# Side-chain replacements in a minibinder for a Glaciecola chalcone isomerase domain protein

The starting design was a 63-residue minibinder with two helices. Its target was a chalcone isomerase domain-containing protein from an unclassified Glaciecola, possibly represented here by a single domain. All structures and binding outcomes below were predicted by computer, and none was measured in an assay.

Target sequence: MSLNDAVSIPAFVEKDLSAARVVGQSRLTMFFFKIYDATLYAPLGQFDKNKPFALSLAYLRDFDGADIAERSVDEMQDLGYTNNEQLTRWLVQMEQAFPNIAKGDVLTGMVDEQQHTQFYFNGEATYKISDPLFTQAFFAIWLDDNTSQPKMLKQLLGQSK

Starting design: MSKKRIIRKFFRQVRLLLQLAVEEYEDRPDDGDDGESIEEFFRQFRKQMRMLFREFLEELKKQ

Predicted starting complex, target first:
């Protein structure tokens, strides 16, 4: 079956990420529970962490936005991002960026040419963090070689099923 | 890294595991319980809790 790329790419991604294509998809499972389906988008389907890209998380369960922000900080710390003042500032910003999530909601982070992160909730832009160090630390959660989810990394990069 | 951060992270992970377990159990069909399925569900829950404790103690040991 041939997939229609225009149908499989959300309109806001196609609009705001030039020549967006899917790089890969993966499902996060924690403690054997399904959490969300992640999709990585990049221009022409070619991911480069120093260029624009987008990561969409389609949640399969309810979460408080504050809990997502706190967990993100824990993951950043595990990756070696341990500056407490910086983490405190990022936590506040993520709490503003992340609404409470209901099952079926989609949270997307989109990285622009300046390596700033624009968040979208169900396709609507919500909050922008204009901090390239945040972008590096936040997306390292999924895309760094030391991620806690190495199978997910390979699947998001289109390198395995 | 402080022991307080390690302990706080542990409690957040335990809270997440409990939340997920409750939601997963409540989403199970009400149409008659499969005893083996319940035993497997709680076997996995116990395994995950043991892994959390092991990782927590290892992190504390490094401090």
């Amino acid at each position: 079956m041939s997939l229609n790329d225009a149908v499989s790419i959300p309109a806001f991604v196609e609009k705001d990420l030039s020549a967006a294509r899917v790089v890969g998809q993966s499902r996060l499972t924690m403690f054997f529970f399904k959490i969300y389906d992640a999709t990585l988008y990049a221009p022409l389907g070619q991911f480069d962490k120093n260029k624009p890209f987008a990561l969409s998380l389609a949640y399969l369960r309810d979460f408080d936005g504050a809990d997502i922000a706190e967990r993100s900080v824990d993951e950043m710390q595990d990756l070696g991002y341990t500056n407490n003042e910086q983490l405190t500032r990022w936590l506040v910003q993520m709490e503003q960026a992340f609404p409470n999530i209901a099952k079926g909601d989609v949270l997307t982070g989109m990285v622009d040419e300046q390596q700033h992160t624009q968040f979208y909730f169900n396709g609507e832009a919500t909050y922008k963090i204009s901090d390239p160090l945040f972008t590096q630390a936040f997306f390292a959660i999924w895309l760094d070689d030391n991620t806690s989810q190495p199978k997910m990394l390979k699947q998001l990069l289109g390198q395995s099923k | 890294m402080s022991k307080k951060r390690i302990i706080r992270k542990f409690f957040r992970q335990v809270r997440l595991l409990l939340q997920l377990a409750v939601e997963e159990y409540e989403d199970r069909p009400d149409d008659g319980d499969d005893g083996e399925s319940i035993e497997e569900f709680f076997r996995q829950f116990r395994k995950q809790m043991r892994m959390l404790f092991r990782e927590f103690l290892e992190e504390l040991k490094k401090q």

Helix 1 made most of the contacts. Its Arg5, Lys9, Arg12 and Arg15 faced a largely acidic target helix bearing Asp67, Glu70, Asp74, Gln77 and Asp78. Leu16, Leu17 and Leu20 met a hydrophobic target patch of Met30, Phe31, Phe33 and Ile35, while Glu23 and Glu24 paired with target Arg61. From helix 2, Phe41, Gln44, Gln48 and Leu52 lay along the target's run of Phe31, Phe32 and Phe33.

Each design was made from the best one so far, called the baseline, and compared with it. Every replacement was in the binder.

## Design 1: Q13L + A21V + Q48R

Gln13 and Ala21 only grazed target Phe31 and Phe33, respectively, while Gln48 rested against Phe31 and Phe32. Predicted affinity was about unchanged, and the baseline stayed. Leu13 and Val21 remained marginal. Arg48 gained a hydrogen bond to the target's Phe31 backbone but left Phe32, possibly an even trade.

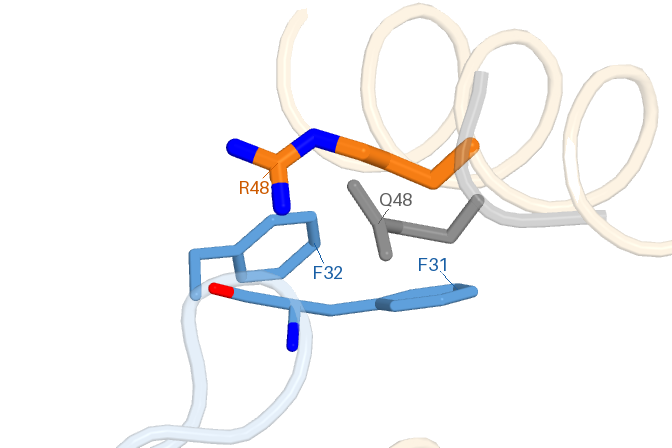
Q48R beside target Phe31 and Phe32, with the old side chain gray, the new one orange and target residues blue. Throughout, dashed lines are the polar contacts of just the one model drawn; the text follows the consensus of the predictions, so the two can differ.

## Design 2: Q44K + M51K

In helix 2, Gln44 leaned on target Phe32, and Met51 had no lasting contact with the target. Predicted affinity rose, and both lysines entered the baseline. Lys44 still met Phe32, and Lys51 stayed clear of the target. Lysine can lay its long chain against an aromatic ring, but the unchanged contacts did not explain the gain.

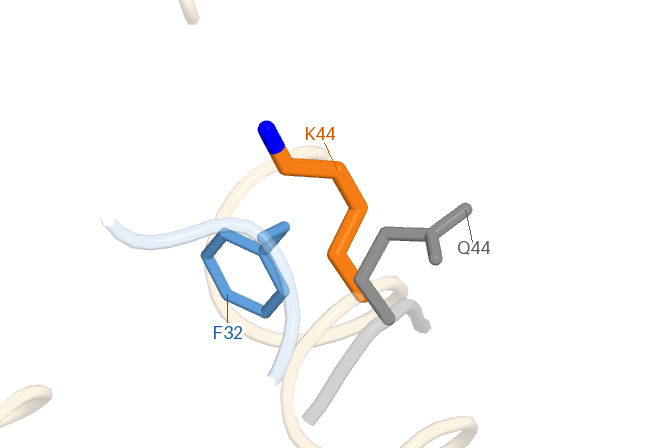
Q44K beside target Phe32.

## Design 3: L17H + F41I

Leu17 touched target Phe31, and Phe41 lay against Phe32 and Phe33. By the model, this design was far less likely to bind, and it was discarded. It could not be placed reliably on the target. A polar ring at the hydrophobic patch or a beta-branched residue in helix 2 could have been responsible.

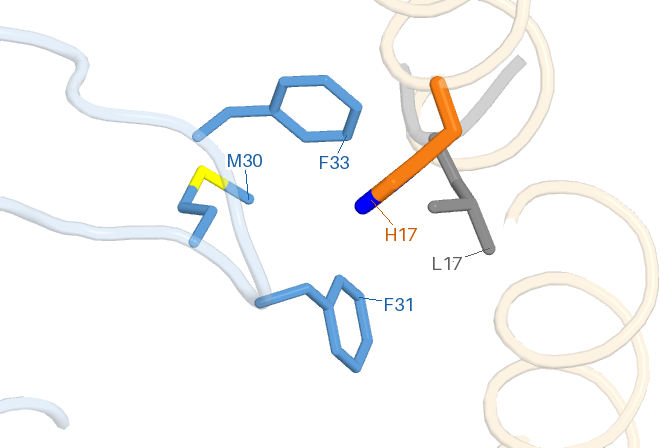
L17H with target Met30, Phe31 and Phe33.

## Design 4: E23Q + G35S + Q48E

Glu23 formed a salt bridge with target Arg61, binder Gly35 lay outside the interface, and Gln48 touched target Phe31 and Phe32. Computed binding went up, and all three replacements were kept. Gln23 settled against target Asp62 and hydrogen-bonded to its backbone, Glu48 retained both rings, and Ser35 made no regular contact. A neutral amide may suit a spot beside an aspartate, though its contribution was not isolated.

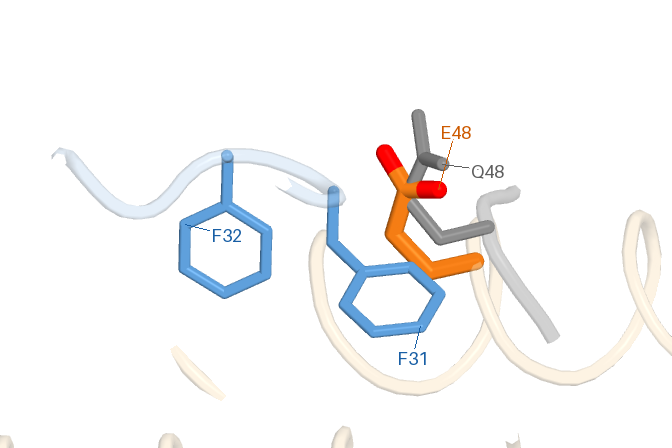
Q48E beside target Phe31 and Phe32.

## Design 5: L17Y

Leu17, in helix 1, sat against target Phe31. The replacement was predicted to be harmful and was dropped. Tyr17 reached target Met30 as well as Phe31, but binder Leu16, Leu20 and Leu52 all lost Phe31. The larger ring probably disturbed the leucines clustered there.

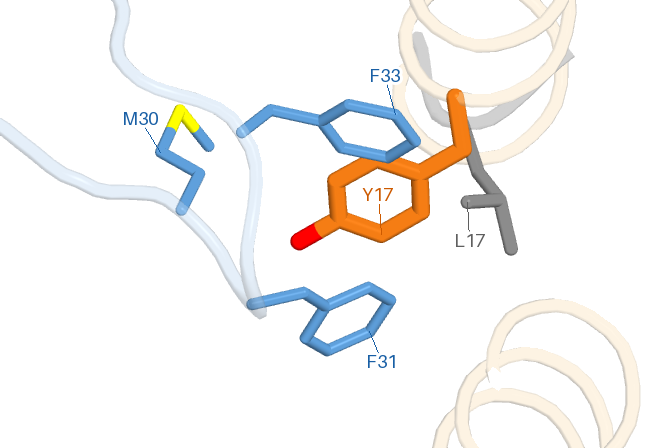
L17Y with target Met30, Phe31 and Phe33.

## Design 6: F53Y

Phe53, in helix 2, had no consistent target partner. The replacement was predicted to be harmless but brought no gain, so the baseline stood. Tyr53 also stayed off the target, which presumably left its hydroxyl little to affect.

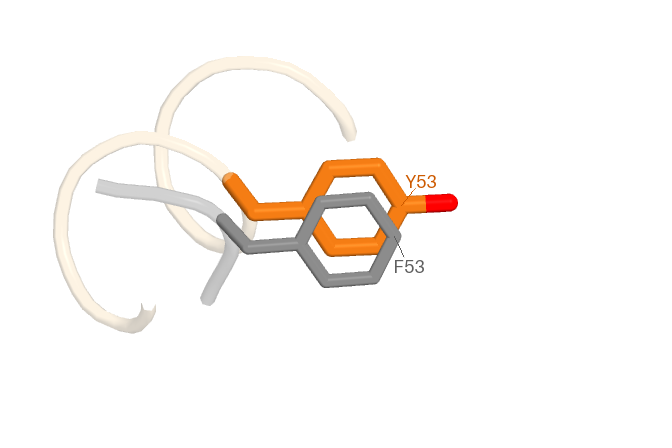
F53Y, with no target residue near enough to draw.

## Design 7: R12M + L18I

Arg12 lay against target Asp74 and formed a salt bridge with it, while Leu18 was outside the interface. Predicted affinity increased, making this the baseline. Met12 spread across target Glu70, Arg71 and Asp74, and Ile18 remained uninvolved. Salt bridges appeared from binder Arg8, Lys9 and Asp27 to target Glu70, Asp74 and Lys103, respectively. Methionine may have covered the carbon portions of the charged side chains while leaving the acids free for its neighbors.

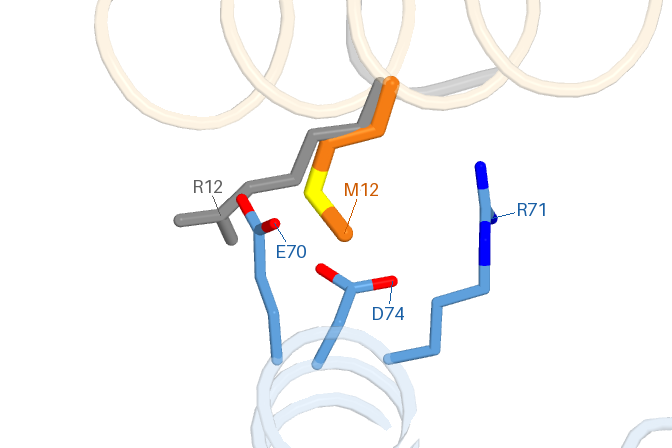
R12M against target Glu70, Arg71 and Asp74.

## Design 8: R5H + Q13L

Arg5 bridged to target Asp74 and Asp78 and hydrogen-bonded to Gln77 and the Asp74 backbone. Gln13 hydrogen-bonded to target Arg71. Predicted affinity fell, and neither replacement was kept. His5 lost its hold on the target, and Leu13 only brushed target Met30. Since Q13L had been tolerated in design 1, the shorter, mostly neutral histidine was the likelier cause, although that earlier background differed.

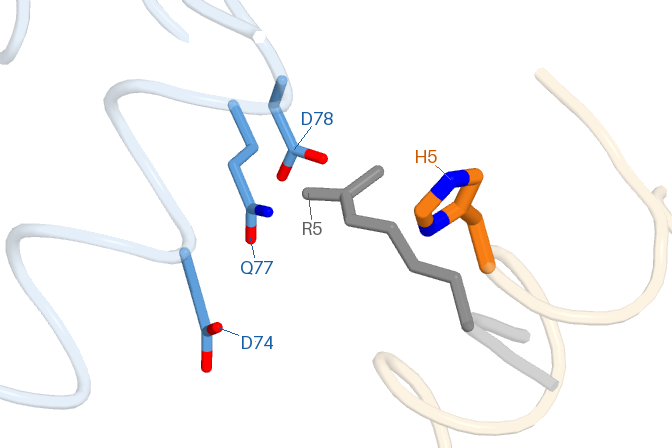
R5H with target Asp74, Gln77 and Asp78.

## Design 9: F41L

Phe41 rested on target Phe32 and Phe33. This replacement was predicted to be helpful and joined the baseline. Leu41 kept both contacts, while binder Gln13 gained target Phe31 and Arg15 gained a salt bridge to target Asp67. The smaller side chain may have let the binder seat more comfortably.

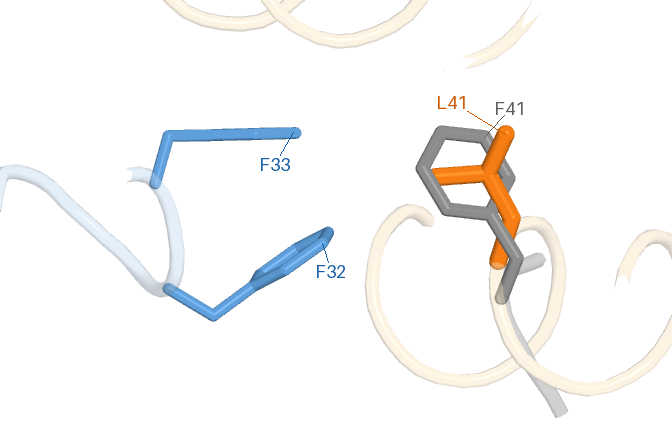
F41L beside target Phe32 and Phe33.

## Design 10: M12S + K44R + E48A

Met12 covered target Glu70, Arg71 and Asp74. Lys44 touched target Phe32, and Glu48 touched Phe31 and Phe32. Computed binding went down sharply, and the baseline was retained. Ser12 made only a hydrogen bond to Asp74, and Ala48 kept only Phe31, although Arg44 added target Phe33 and a hydrogen bond to the Phe32 backbone. Binder Arg5 and Lys9 lost their salt bridges to Asp74. Shortening two side chains probably cost more than the arginine supplied.

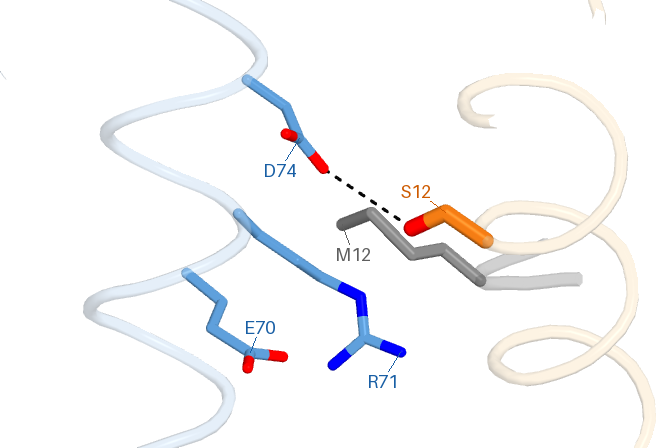
M12S with target Glu70, Arg71 and Asp74.

## Design 11: Q13M + A21T

Gln13 touched target Phe31 and hydrogen-bonded to Arg71, while Ala21 skimmed target Phe33. Predicted affinity held roughly level, and the pair was not adopted. Met13 kept Phe31 without the hydrogen bond, and Thr21 stayed peripheral, suggesting that the bond was dispensable.

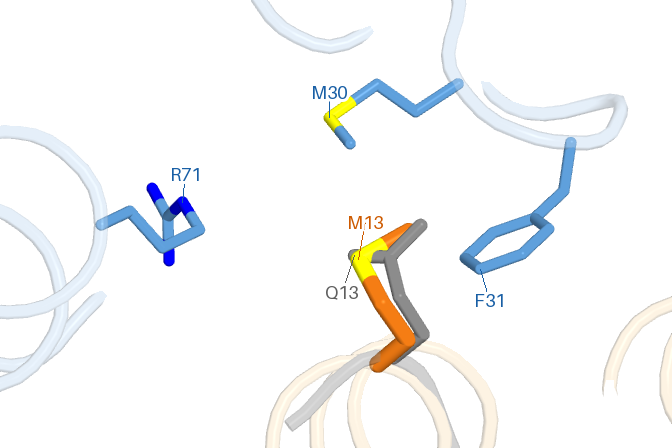
Q13M with target Met30, Phe31 and Arg71.

## Design 12: M12R + A21T

Met12 spanned target Glu70, Arg71 and Asp74, and Ala21 sat at the edge of target Phe33. The design was less likely to bind, by the model, and was set aside. Arg12 made only a salt bridge to Asp74, which binder Lys9 lost. Thr21 was again peripheral, as in design 11, so the likelier cause was trading methionine's broad contact for a competing charge.

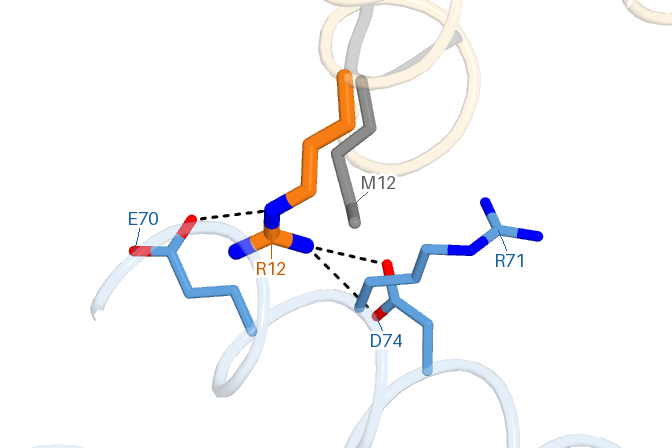
M12R with target Glu70, Arg71 and Asp74.

## Design 13: R15E + E24N

Arg15 paired with target Asp67 and Glu70, despite the like charge of nearby Arg71. Glu24 lay on target Phe33 and paired with Arg61. Predicted affinity decreased, leaving the baseline in place. Glu15 disengaged, as might be expected of an acid facing acids, and Asn24 kept Phe33 without the salt bridge. Either loss could have mattered.

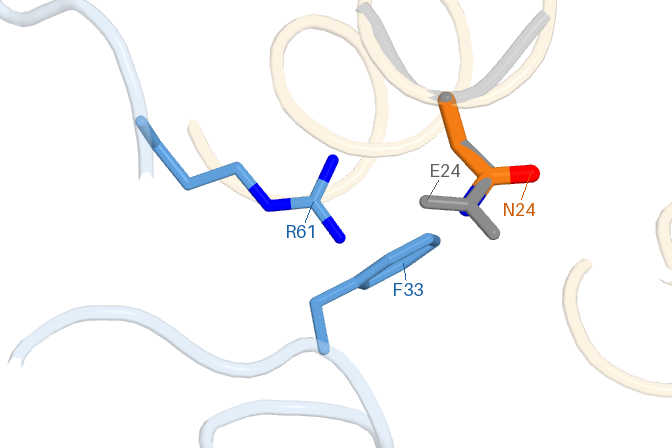
E24N beside target Phe33 and Arg61.

## Design 14: M12S + F45Y

Met12 lay across target Glu70, Arg71 and Asp74, whereas Phe45 only grazed target Phe32. The pair was predicted to be very harmful and was rejected. Ser12 scarcely reached Asp74, Tyr45 remained marginal, and binder Arg5 lost its bonds to target Asp74 and Gln77. Together with design 10, this suggested that serine was too small to support this end of the interface, though it was never tried alone.

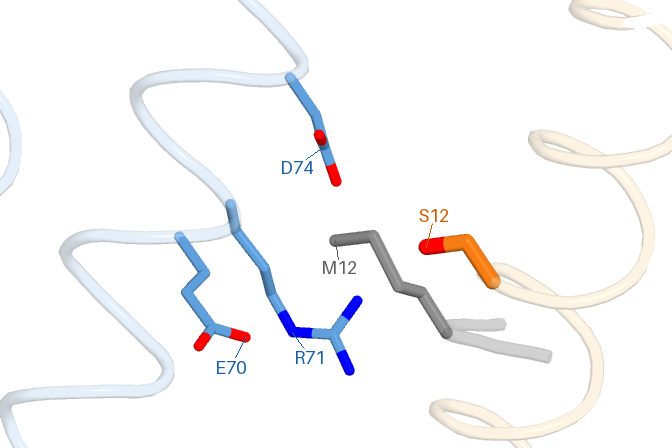
M12S near target Glu70, Arg71 and Asp74.

## Design 15: L16G + L52D

Leu16 nestled among target Phe31, Phe63 and Arg71, and Leu52 met Phe31 from helix 2. Predicted affinity fell steeply, and the design was dropped. The model found no dependable binding arrangement. Glycine removes a side chain and tends to loosen helices, while aspartate puts charge beside a hydrophobic ring, so both were plausible causes.

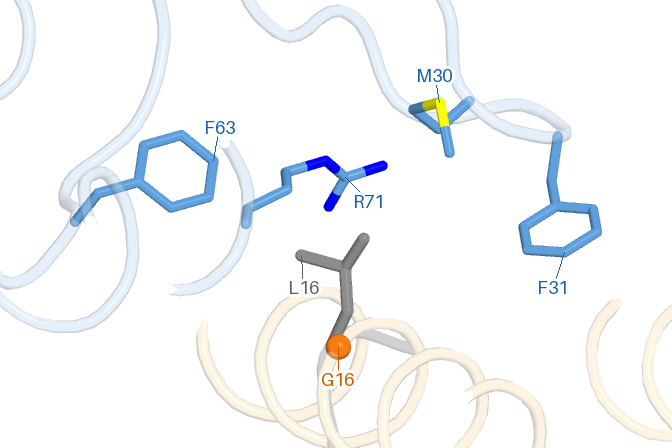
L16G with target Met30, Phe31, Phe63 and Arg71.

## Design 16: L20M + Q23M

Leu20 contacted target Phe31, Phe33, Ile35, Arg61 and Phe63, and Gln23 hydrogen-bonded to the target's Asp62 backbone. Computed binding went far down, so the baseline remained. Met20 retained only Phe33 and Phe63, while Met23 lost the hydrogen bond and merely brushed Arg61 and Asp62. Leucine's branched shape may fill this hollow better, but the two effects could not be separated.

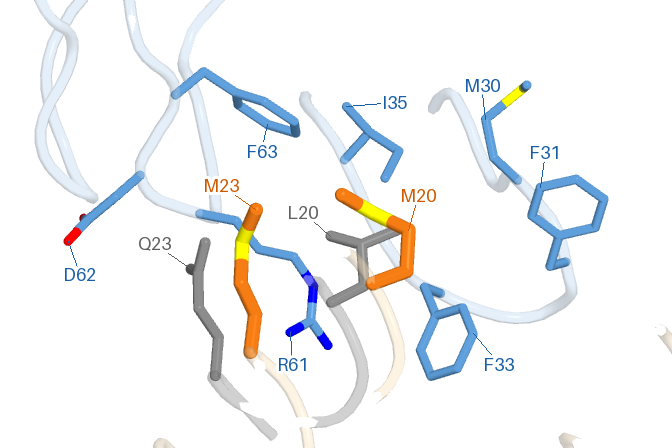
L20M + Q23M with target Met30, Phe31, Phe33, Ile35, Arg61, Asp62 and Phe63.

## Design 17: E24L

Glu24 combined contact with target Phe33 and a salt bridge to Arg61. Predicted affinity decreased, and glutamate was retained. Leu24 still touched Phe33 but could not pair with Arg61, and binder Leu41 lost Phe33. This lone replacement suggested that the charge mattered, even beside an aromatic ring.

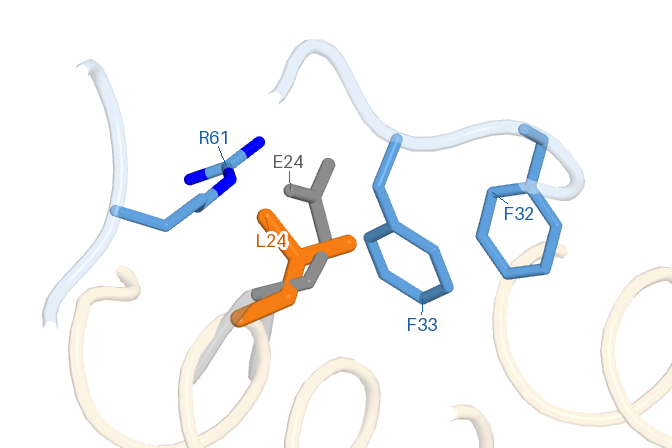
E24L with target Phe32, Phe33 and Arg61.

## Design 18: M12R + R15K + D27E

Met12 covered target Glu70, Arg71 and Asp74. Arg15 paired with target Asp67 and Glu70, and Asp27 with target Lys103. The set was predicted to be harmful and was not carried forward. Arg12 bridged to Glu70 and Asp74 but left Arg71, Lys15 kept only Asp67, and Glu27 lost its salt bridge. Binder Arg5 also lost its bonds to target Asp74 and Gln77. Preserving the charges at 15 and 27 did not preserve their pairings, perhaps because reach and shape changed.

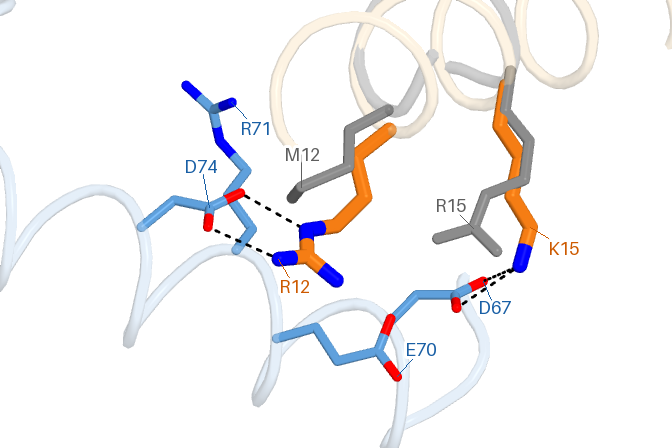
M12R + R15K with target Asp67, Glu70, Arg71 and Asp74.

## Design 19: R8D + E24N

Arg8 formed a salt bridge with target Glu70, and Glu24 formed one with target Arg61 while touching Phe33. Predicted affinity fell, and the baseline stood. Asp8 no longer engaged the target, and Asn24 kept only Phe33. As in design 13, lost charge pairing at both positions was the likely reason.

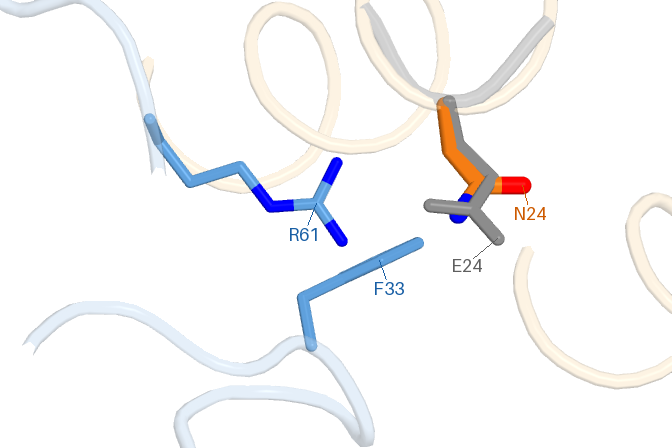
E24N near target Phe33 and Arg61.

## The final design

Design 9 was the best overall, carrying R12M + L18I + E23Q + G35S + F41L + Q44K + Q48E + M51K. Its predicted affinity was far above that of the start, and its interface was modelled with confidence.

Final design: MSKKRIIRKFFMQVRLLIQLAVQEYEDRPDDGDDSESIEELFRKFRKEMRKLFREFLEELKKQ

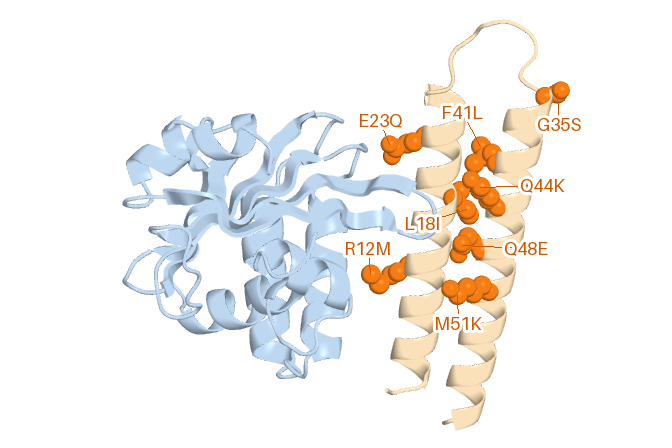
The whole final complex, with the target pale blue, the binder pale orange and side chains that differ from the start as orange spheres.

## What this target wants from a binder

At the target's aromatic patch, the predictions favor leucines at binder positions 16, 17, 20, 41 and 52. The evidence was clearest at 17, where leucine beat tyrosine, and at 41, where it beat phenylalanine. The others were changed only in combinations. Long polar side chains, Lys44 and Glu48, can border the target's rings.

Along the acidic target helix, the predictions favor binder Arg5, Arg8, Lys9 and Arg15, with Met12 lying among them. Every later design that put serine or arginine at 12 had lower predicted affinity, though each carried other replacements too. At the far end of helix 1, the favored pattern is Glu24 for target Arg61, with more tentative support for Gln23 at the target's Asp62 backbone and Asp27 at its Lys103. Binder positions 13, 21 and 53 tolerated some variation.

The predictions argue against placing acids opposite the acidic helix, removing the charge at 24, shrinking 12, and putting bulkier rings, glycine or charge into the leucine cluster.